Shaping an antibody interface against an Afipia monooxygenase

The starting design is an antibody Fv that sits across a largely helical face of an antibiotic biosynthesis monooxygenase from Afipia. All structures and outcomes here come from computation, not from experiment.

Target: MSYVLIIHAVKDYQAWKSIFDAASDMRKTAGEQSYHLLSEEHDSNKIVHFSSWSSLVKARSFFESEQLVEIRRQAGVEEPQFIYLQALEQRTL

Starting design: VH: DVQLKQSGSSLVQPSQSLSVTCTVSGFQSLISRDHWVRQSPGKGLEWLGVINSDGSTKYNAAFISRLSITKDNSKSQVFFKMNSLQARDTAIYYCARSDFHSSDFGIMDYWGQGTSVTVSS VL: DIQVTQTPSSLSASLGGKVTITCKTSQDIASFLAWYQHKPGKGPRLLIHYASRLQPGIPSRFSGSGSGRDYSFSISNLEPEDIATYYCLQIYRGPTFGGGTKLEIK

The two are predicted to dock like this:
């Protein structure tokens, strides 16, 4: 299983969220399968997007494309951090 | 429905400047980018540059020294200026919009009618 | 800069036939490639985006495929209105058009 963790700030959550939701078909077409959208406990403007992807190669190419760079910039995303992950274990306790 | 309407055709003398206005009407997108593209007689389509909703620009490196794209959001207008025209700049100049909501990953799917520009030799 | 090499530069084909046009890029563009139809007196018309996704209203006889650096575009069951110049466009970084393919129907 391939995962992407994206951590970034936003200037205006509602404005950003509208763009995030509008991009869902684009992400699905590029290979995103599911996601959790989270915020830092004490900073509601610090957003964590944790997603599963069909391929990390596809995920990198998608997020590094000029289209996605410009979408994030215009959506008010600040200092995005991308962490590309492979699964080691998933269990229920 | 998005429509792009360009100012009319021009005859330009060598070393002079070209100015074209693109007026955009119709549906407003969450994110849009306005591009300029030309088609010259001896070449195909060439991408020239783009202006984003916030006014930031990116230009084709071959044209960056003589290109200026600006906009007036209150009038829904985009302005294209190119300096120091020569005969090789004779072309049809198009504005085009890439619209994030258009299902095309923001690709240019709305085009103006074209502005024919002739540079007298 | 991402270079795009489009071949062939011209084609001649019969009504009802099939043609294929290719674009090769100097680096992997992750399917950020579109195909346009351009007729004199009109702005270019978007046919296919993301290498293979057909635009609404475009007949299914138009198709696209490919990935990485190698992309193909095909028209089957050629009709007289398909006479045009066709271009690929990469939009991964700093948009670049292919050189174009002029299609004639004999």
């Amino acid at each position: 299983m391939s995962y992407v963790l994206i951590i970034h700030a936003v200037k205006d959550y509602q404005a950003w969220k509208s763009i995030f939701d509008a991009a869902s078909d684009m992400r699905k077409t590029a290979g995103e399968q599911s996601y959790h959208l989270l915020s830092e406990e004490h900073d509601s403007n610090k957003i964590v997007h944790f997603s599963s992807w069909s391929s990390l190669v596809k995920a990198r190419s998608f997020f590094e494309s000029e289209q996605l760079v410009e979408i994030r910039r215009q959506a008010g995303v600040e200092e995005p951090q991308f962490i590309y992950l492979q699964a080691l274990e998933q269990r229920t306790l | 429905d998005v429509q792009l309407k360009q100012s009319g055709s021009s005859l330009v003398q060598p070393s002079q400047s070209l100015s074209v206005t693109c007026t955009v009407s119709g549906f407003q997108s969450l994110i849009s980018r306005d591009h300029w593209v030309r088609q010259s007689p001896g070449k195909g389509l060439e991408w020239l540059g783009v202006i984003n909703s916030d006014g930031s620009t990116k230009y084709n490196a071959a044209f960056i020294s003589r290109l200026s794209i600006t906009k007036d959001n209150s009038k829904s207008q985009v302005f294209f200026k190119m300096n120091s025209l020569q005969a090789r700049d004779t072309a049809i100049y198009y504005c085009a919009r890439s619209d994030f909501h258009s299902s095309d990953f923001g690709i240019m799917d709305y085009w103006g009618q074209g502005t024919s520009v002739t540079v007298s030799s | 800069d991402i270079q795009v090499t489009q071949t062939p530069s011209s084609l001649s084909a019969s009504l009802g036939g099939k043609v294929t046009i290719t674009c090769k890029t100097s680096q992997d563009i992750a399917s950020f490639l579109a195909w346009y139809q351009h007729k004199p007196g009109k702005g270019p018309r978007l046919l296919i985006h993301y290498a293979s996704r057909l635009q609404p209203g475009i007949p299914s006889r138009f198709s696209g495929s490919g990935s990485g650096r190698d992309y193909s575009f095909s028209i089957s069951n050629l009709e007289p209105e398909d006479i045009a110049t066709y271009y690929c466009l990469q939009i991964y970084r700093g948009p670049t058009f292919g050189g174009g393919t002029k299609l004639e129907i004999k």

Residues are numbered sequentially along each chain. Heavy-chain I31, F100 and F105 cover a mostly nonpolar patch that includes target I19, A22, A23, M26 and I71. Beside it, heavy-chain R33 and K58 form salt bridges with target E66, and heavy-chain D54 pairs with target R73. The light chain rests on target T29 and the stretch from S61 to Q67. Each design is built on the best so far, the incumbent.

For the heavy-chain H101→L variant, we'd expect binding to be stronger than the starting design's. The histidine in CDR-H3 only grazes target A22, whereas leucine packs against target I19. This nonpolar pairing apparently outweighs losses elsewhere, including the salt bridge from heavy-chain R33 to target E66. The variant becomes the incumbent.

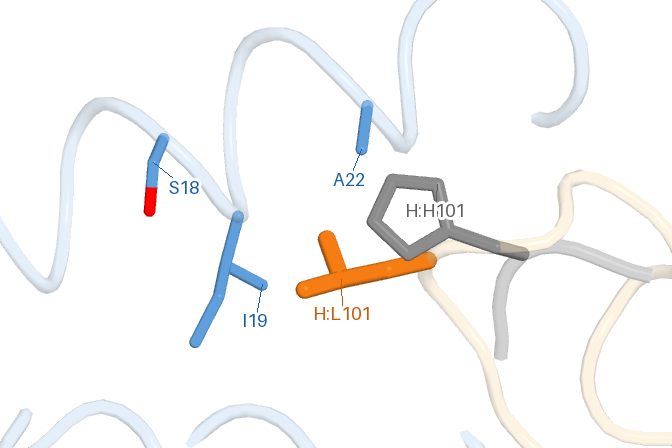
Heavy-chain H101→L, with the old side chain gray, the new one orange, and target S18, I19 and A22 blue. These views use one predicted model apiece and draw its polar contacts as dashes; the text follows the consensus of the predictions, so the two can differ.

Heavy-chain L101→F probably leaves the modelled antibody binding less tightly. Phenylalanine lies against target A22 and gives up I19, which suggests that a branched aliphatic side chain fits here better than a ring. Leucine stays.

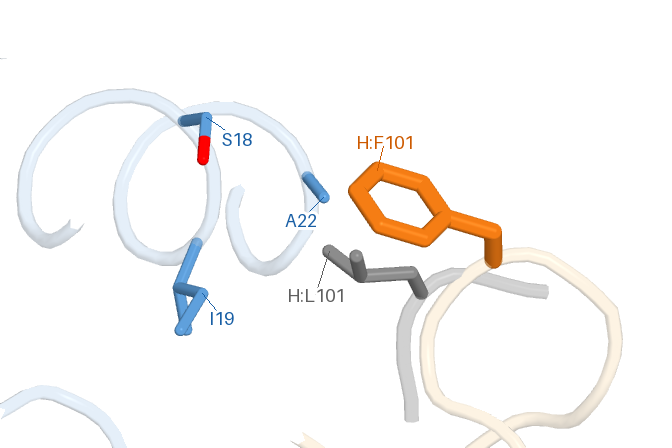
Heavy-chain L101→F beside target S18, I19 and A22.

Our model suggests that heavy-chain R33→M, in CDR-H1, hinders recognition of the target. Arginine brushes target Q67, E70 and Q74, and methionine is similarly peripheral, so direct contacts explain little. A positive charge may be useful near the acidic target E66 and E70. Arginine is retained.

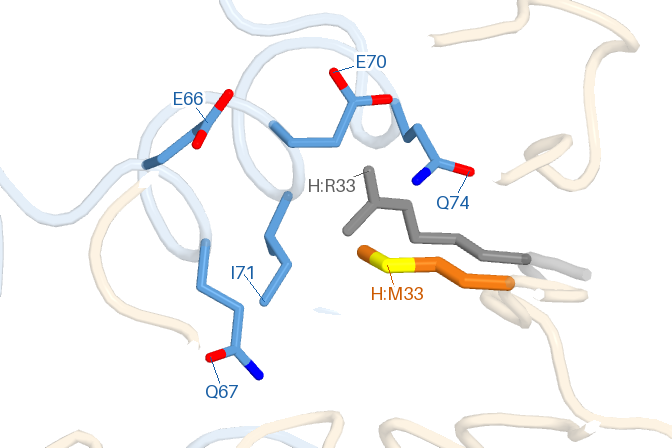
Heavy-chain R33→M among target E66, Q67, E70, I71 and Q74.

By the model's reckoning, the variant with heavy-chain N52→R, S56→F and L101→S is a far weaker binder than the incumbent. It finds no reliable placement and is discarded. Plausibly, phenylalanine forfeits serine's hydrogen bond to target R73, the new arginine repels that same residue, and serine cannot replace leucine against target I19.

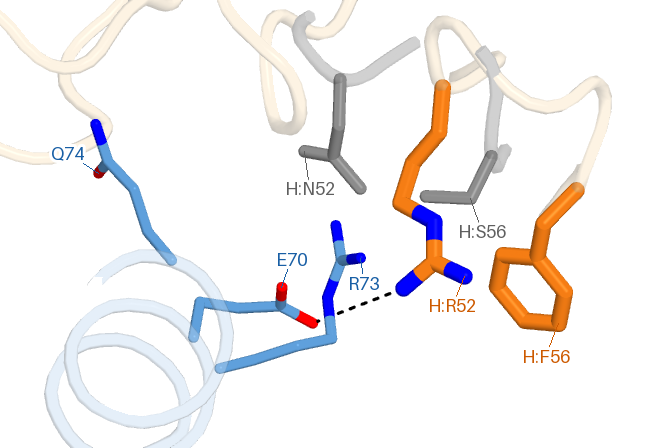
Heavy-chain N52→R and S56→F with target E70, R73 and Q74.

In this model, heavy-chain L30→Y with light-chain Y50→Q and R53→Y appears to leave the antibody worse at binding. The heavy-chain tyrosine gains packing on target I19 and a hydrogen bond to the backbone of target A15. In CDR-L2, however, position 50 loses target A30 and position 53 trades its hydrogen bond to target T29 for packing. These losses may dominate, and the incumbent stands.

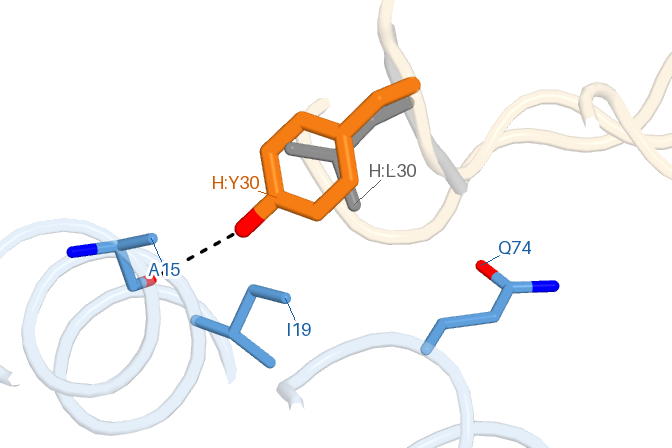
Heavy-chain L30→Y near target A15, I19 and Q74.

Relative to the incumbent, heavy-chain R33→G and S56→N with light-chain F32→L and Y50→A are predicted to disfavor complex formation. Glycine and alanine make no lasting contact, asparagine lacks serine's hydrogen bond to target R73, and leucine only skims the surface where phenylalanine covers target F62, S65, Q67 and L68. The antibody also shifts, bringing heavy-chain D54 near the like-charged target E70. None of these mutations is kept.

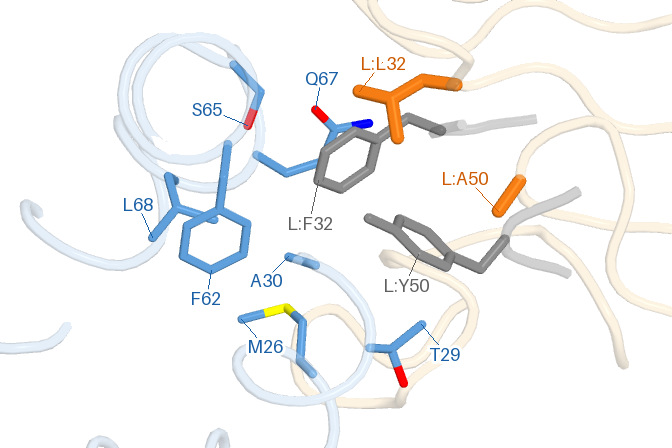
Light-chain F32→L and Y50→A with target T29, A30, F62, S65, Q67 and L68.

For the variant combining heavy-chain N52→Y and K58→N with light-chain Y92→K and R93→N, we'd expect much weaker binding than the incumbent's. The model cannot settle on a complex, and the design is dropped. Likely costs include the salt bridge from heavy-chain K58 to target E66 and the packing of light-chain Y92 on target S65.

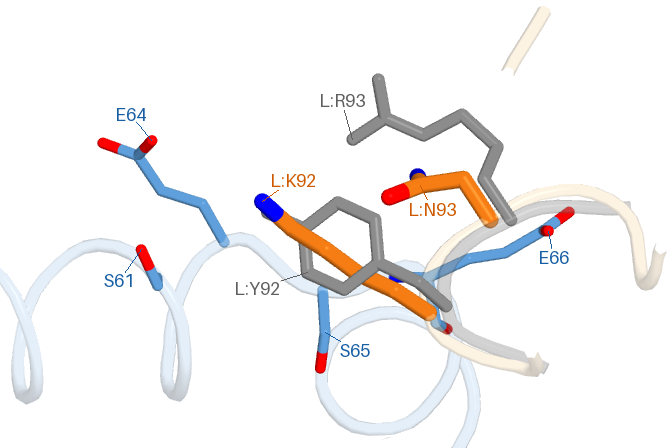
Light-chain Y92→K and R93→N with target S61, E64, S65 and E66.

Heavy-chain I31→L, F100→V and S103→P with light-chain P95→Y probably leave the modelled antibody binding more tightly. Leucine keeps the contacts with target I19 and Q74. Valine gives up target A23 and M26 but holds I71, and its backbone hydrogen-bonds to target Q67. Proline adds packing on target D25, while tyrosine just reaches target E66. Heavy-chain L101 now meets target I71 and heavy-chain R33 regains its salt bridge, although the light chain loses some packing. No single mutation can be credited, and all four enter the incumbent.

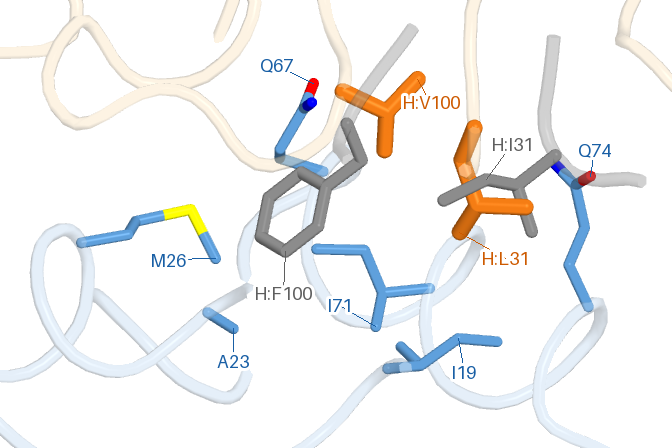
Heavy-chain F100→V and I31→L with target I19, A23, M26, Q67, I71 and Q74.

Our model suggests that heavy-chain S53→P hinders recognition. Either residue only grazes target Q74, but heavy-chain L30 leaves target S18 and I19, and heavy-chain V100 loses its hydrogen bond. Proline may constrain CDR-H2 and disturb neighboring loops, at a cost that new light-chain contacts with target Q67 do not repay. Serine stays.

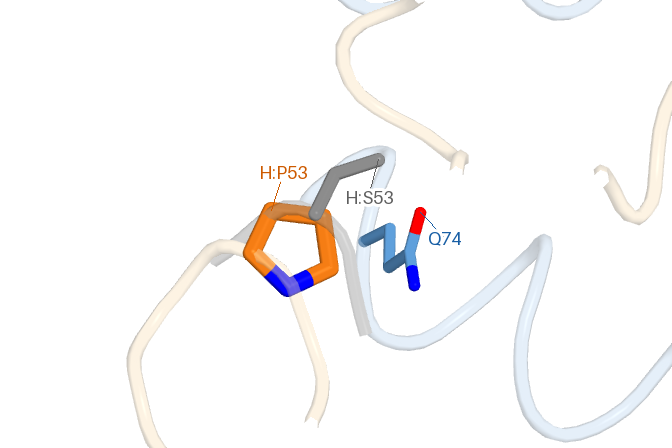
Heavy-chain S53→P beside target Q74.

By the model's reckoning, the heavy-chain S53→Y, S56→Q and G106→A variant is a far weaker binder than the incumbent. The mutated sites offer little explanation: glutamine keeps the hydrogen bond to target R73, and the others remain marginal. Added bulk may act indirectly, since heavy-chain R33 loses its salt bridge to target E66 and heavy-chain V100 its bond to target Q67. The design is set aside.

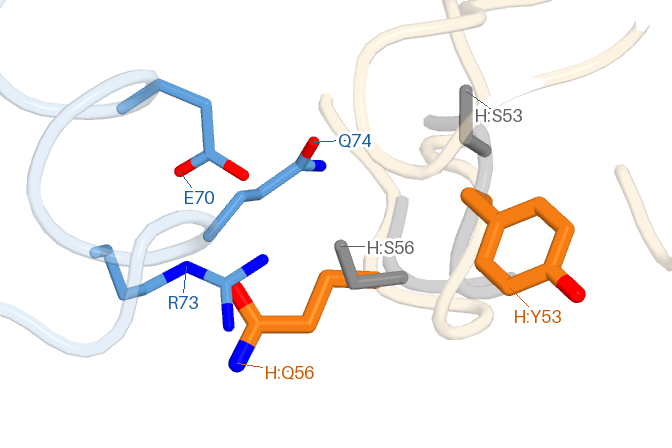
Heavy-chain S56→Q and S53→Y with target E70, R73 and Q74.

In this model, heavy-chain F105→M with light-chain A30→G and R93→K appears to leave the antibody better at binding. Methionine covers target M26, T29, A30 and F62, as phenylalanine does. Glycine, like alanine, hardly reaches target S61, and lysine exchanges a hydrogen bond to the backbone of target E64 for packing on target S65. Meanwhile heavy-chain L101 extends onto target A22 and A23, and heavy-chain R33 replaces V100 in bonding to target Q67. Flexible methionine may let CDR-H3 settle closer, but its effect is not isolated. All three mutations are carried forward.

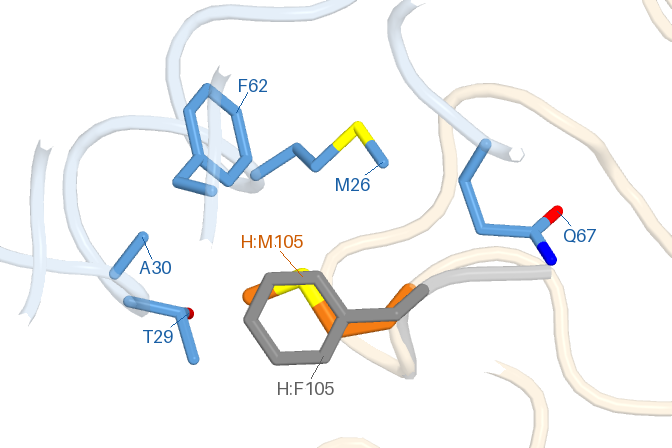
Heavy-chain F105→M with target M26, T29, A30, F62 and Q67.

Relative to the incumbent, light-chain Y50→F seems to leave predicted complex formation about unchanged. Both rings lie on target T29 and A30, so the hydroxyl looks dispensable, even though light-chain R53 loses its bond to the target T29 backbone. With no clear gain, tyrosine remains.

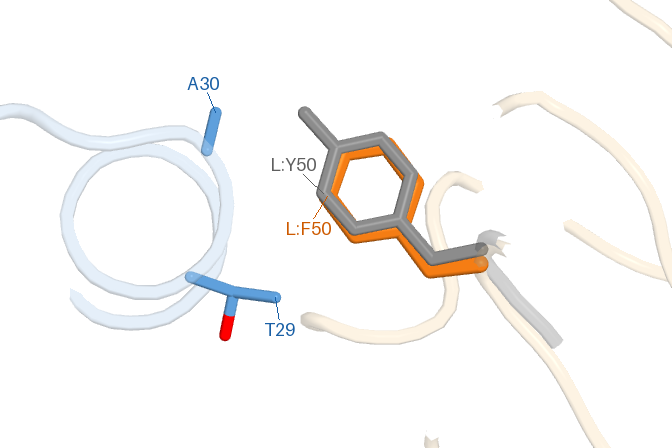
Light-chain Y50→F beside target T29 and A30.

For the variant with heavy-chain D54→R and L101→W and light-chain F32→I and Y50→M, we'd expect binding to be far weaker than the incumbent's. No dependable arrangement emerges, so the reasons are conjecture. Arginine would turn a salt bridge with target R73 into repulsion, tryptophan may overfill the site between target I19, A22, A23 and I71, and the light chain surrenders aromatic packing. The incumbent is unchanged.

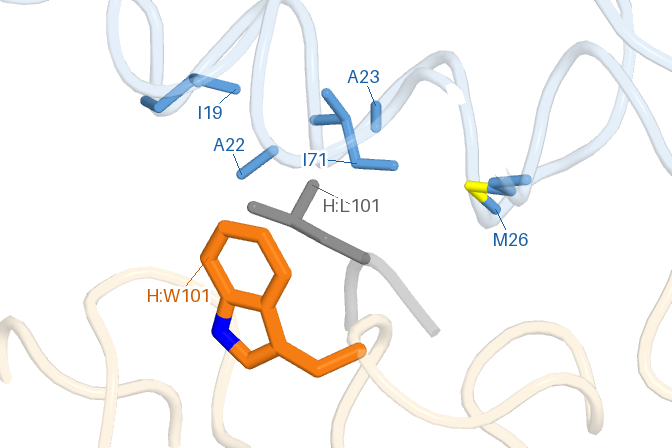
Heavy-chain L101→W, laid onto the earlier design's pose, with target I19, A22, A23, M26 and I71.

Heavy-chain S56→D probably leaves the modelled antibody binding about as tightly. Aspartate converts the hydrogen bond with target R73 into a salt bridge, but also sits near the negative target E70. Attraction and repulsion may roughly cancel, and serine is kept.

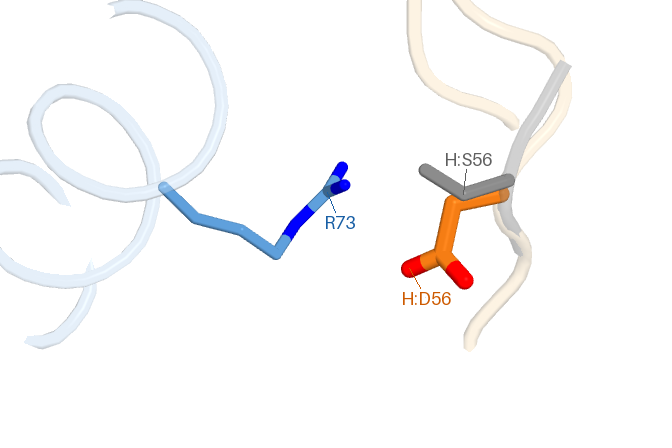
Heavy-chain S56→D beside target R73.

Our model suggests that heavy-chain L30→P, R33→G, K58→R and P103→Y together greatly hinder recognition. The new arginine preserves the salt bridge to target E66. However, position 30 loses target S18 and I19, position 33 its hydrogen bond to target Q67, and position 103 its packing on target D25. These losses likely add up, and the design is rejected.

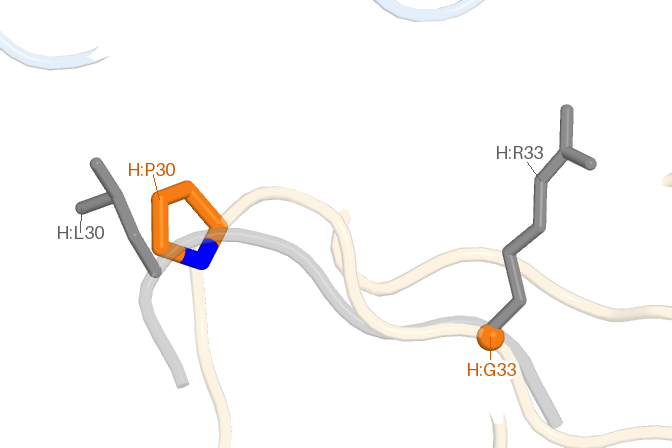
Heavy-chain L30→P and R33→G, with the old binder laid onto the new pose and no target residue near enough to draw.

By the model's reckoning, the variant with heavy-chain L30→K and light-chain F32→K, Y92→F and G94→S is a much weaker binder than the incumbent. The CDR-L3 positions, 92 and 94, keep their contacts. The heavy-chain lysine abandons target S18 and I19, while the light-chain lysine bonds to the target S61 backbone but leaves F62 and Q67. Heavy-chain L101 also slips off target I19 and A22. Charged side chains may suit these packing sites poorly, and nothing is carried forward.

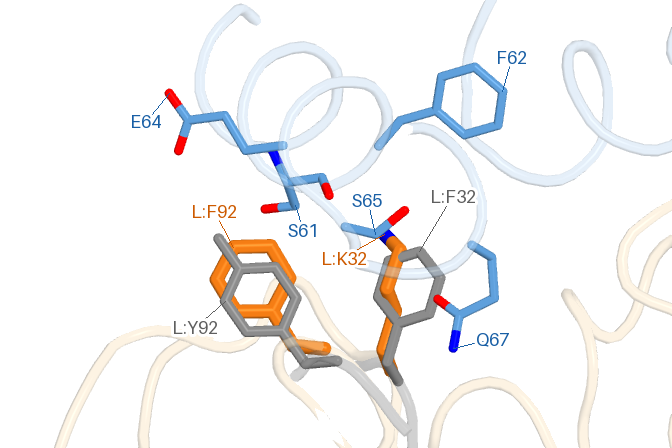
Light-chain Y92→F and F32→K with target S61, F62, E64, S65 and Q67.

In this model, heavy-chain M105→L with light-chain Y92→F and K93→R appears to leave the antibody worse at binding. Leucine holds target M26 and T29 but misses A30 and F62, perhaps for want of reach. Phenylalanine preserves tyrosine's contacts, and arginine returns to the target E64 backbone. Hydrogen bonds from heavy-chain R33 and light-chain Y95 to target Q67 also disappear. The incumbent stands.

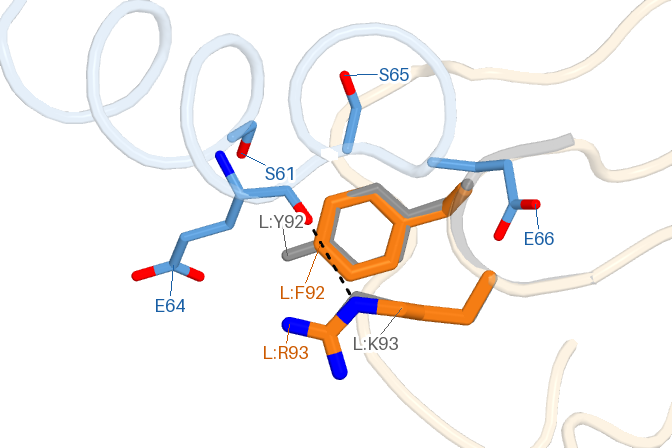
Light-chain Y92→F and K93→R with target S61, E64, S65 and E66.

Relative to the incumbent, heavy-chain L30→I is predicted to disfavor complex formation. Isoleucine packs on target Q74 in place of S18 and I19, while heavy-chain L31 loses target I19 and heavy-chain P103 loses target D25. Branching closer to the backbone may be enough to reseat CDR-H1. Leucine is retained.

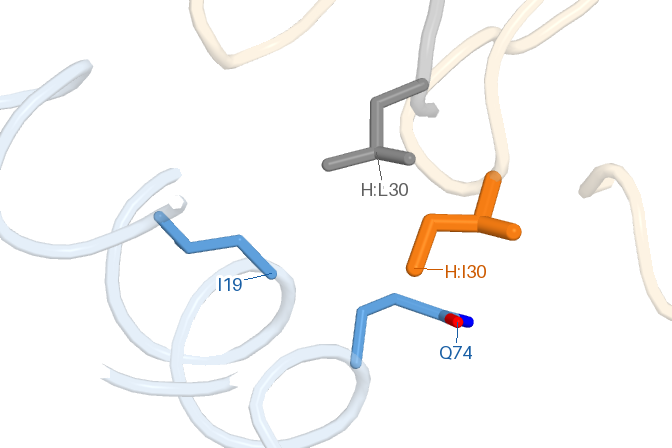
Heavy-chain L30→I near target I19 and Q74, with the old binder laid onto the new pose.

The best design overall carries heavy-chain I31→L, F100→V, H101→L, S103→P and F105→M with light-chain A30→G, R93→K and P95→Y. It is predicted to bind far better than the starting design, through a confidently modelled interface.

Final design: VH: DVQLKQSGSSLVQPSQSLSVTCTVSGFQSLLSRDHWVRQSPGKGLEWLGVINSDGSTKYNAAFISRLSITKDNSKSQVFFKMNSLQARDTAIYYCARSDVLSPDMGIMDYWGQGTSVTVSS VL: DIQVTQTPSSLSASLGGKVTITCKTSQDIGSFLAWYQHKPGKGPRLLIHYASRLQPGIPSRFSGSGSGRDYSFSISNLEPEDIATYYCLQIYKGYTFGGGTKLEIK

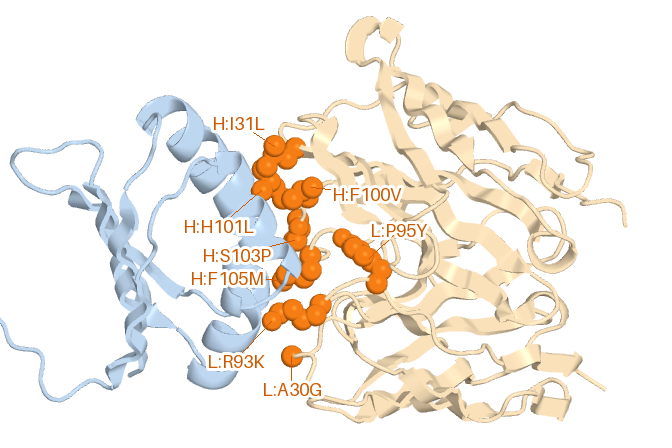
The final complex, with the target pale blue, the binder pale orange and side chains that differ from the start as orange spheres.

Over the target's nonpolar patch, the predictions favor moderately sized nonpolar side chains: heavy-chain L30 and L31 on target I19, heavy-chain V100 and L101 around target I71, and heavy-chain M105 spanning target M26 to F62. Single mutations support the leucines at 30 and 101, whereas the others, like heavy-chain P103, are supported only in combination. At the polar edge, the predictions favor a positive heavy-chain residue 58 for target E66, an acidic heavy-chain 54 and small polar 56 for target R73, and heavy-chain R33 near target Q67. They also favor aromatic rings at light-chain 32, 50 and 92, with the CDR-L3 backbone bonding to target E66. They discourage rings at heavy-chain 101 and proline at heavy-chain 53 and, less certainly, added bulk in CDR-H2, charges at packing sites and side chains trimmed too short to reach the target.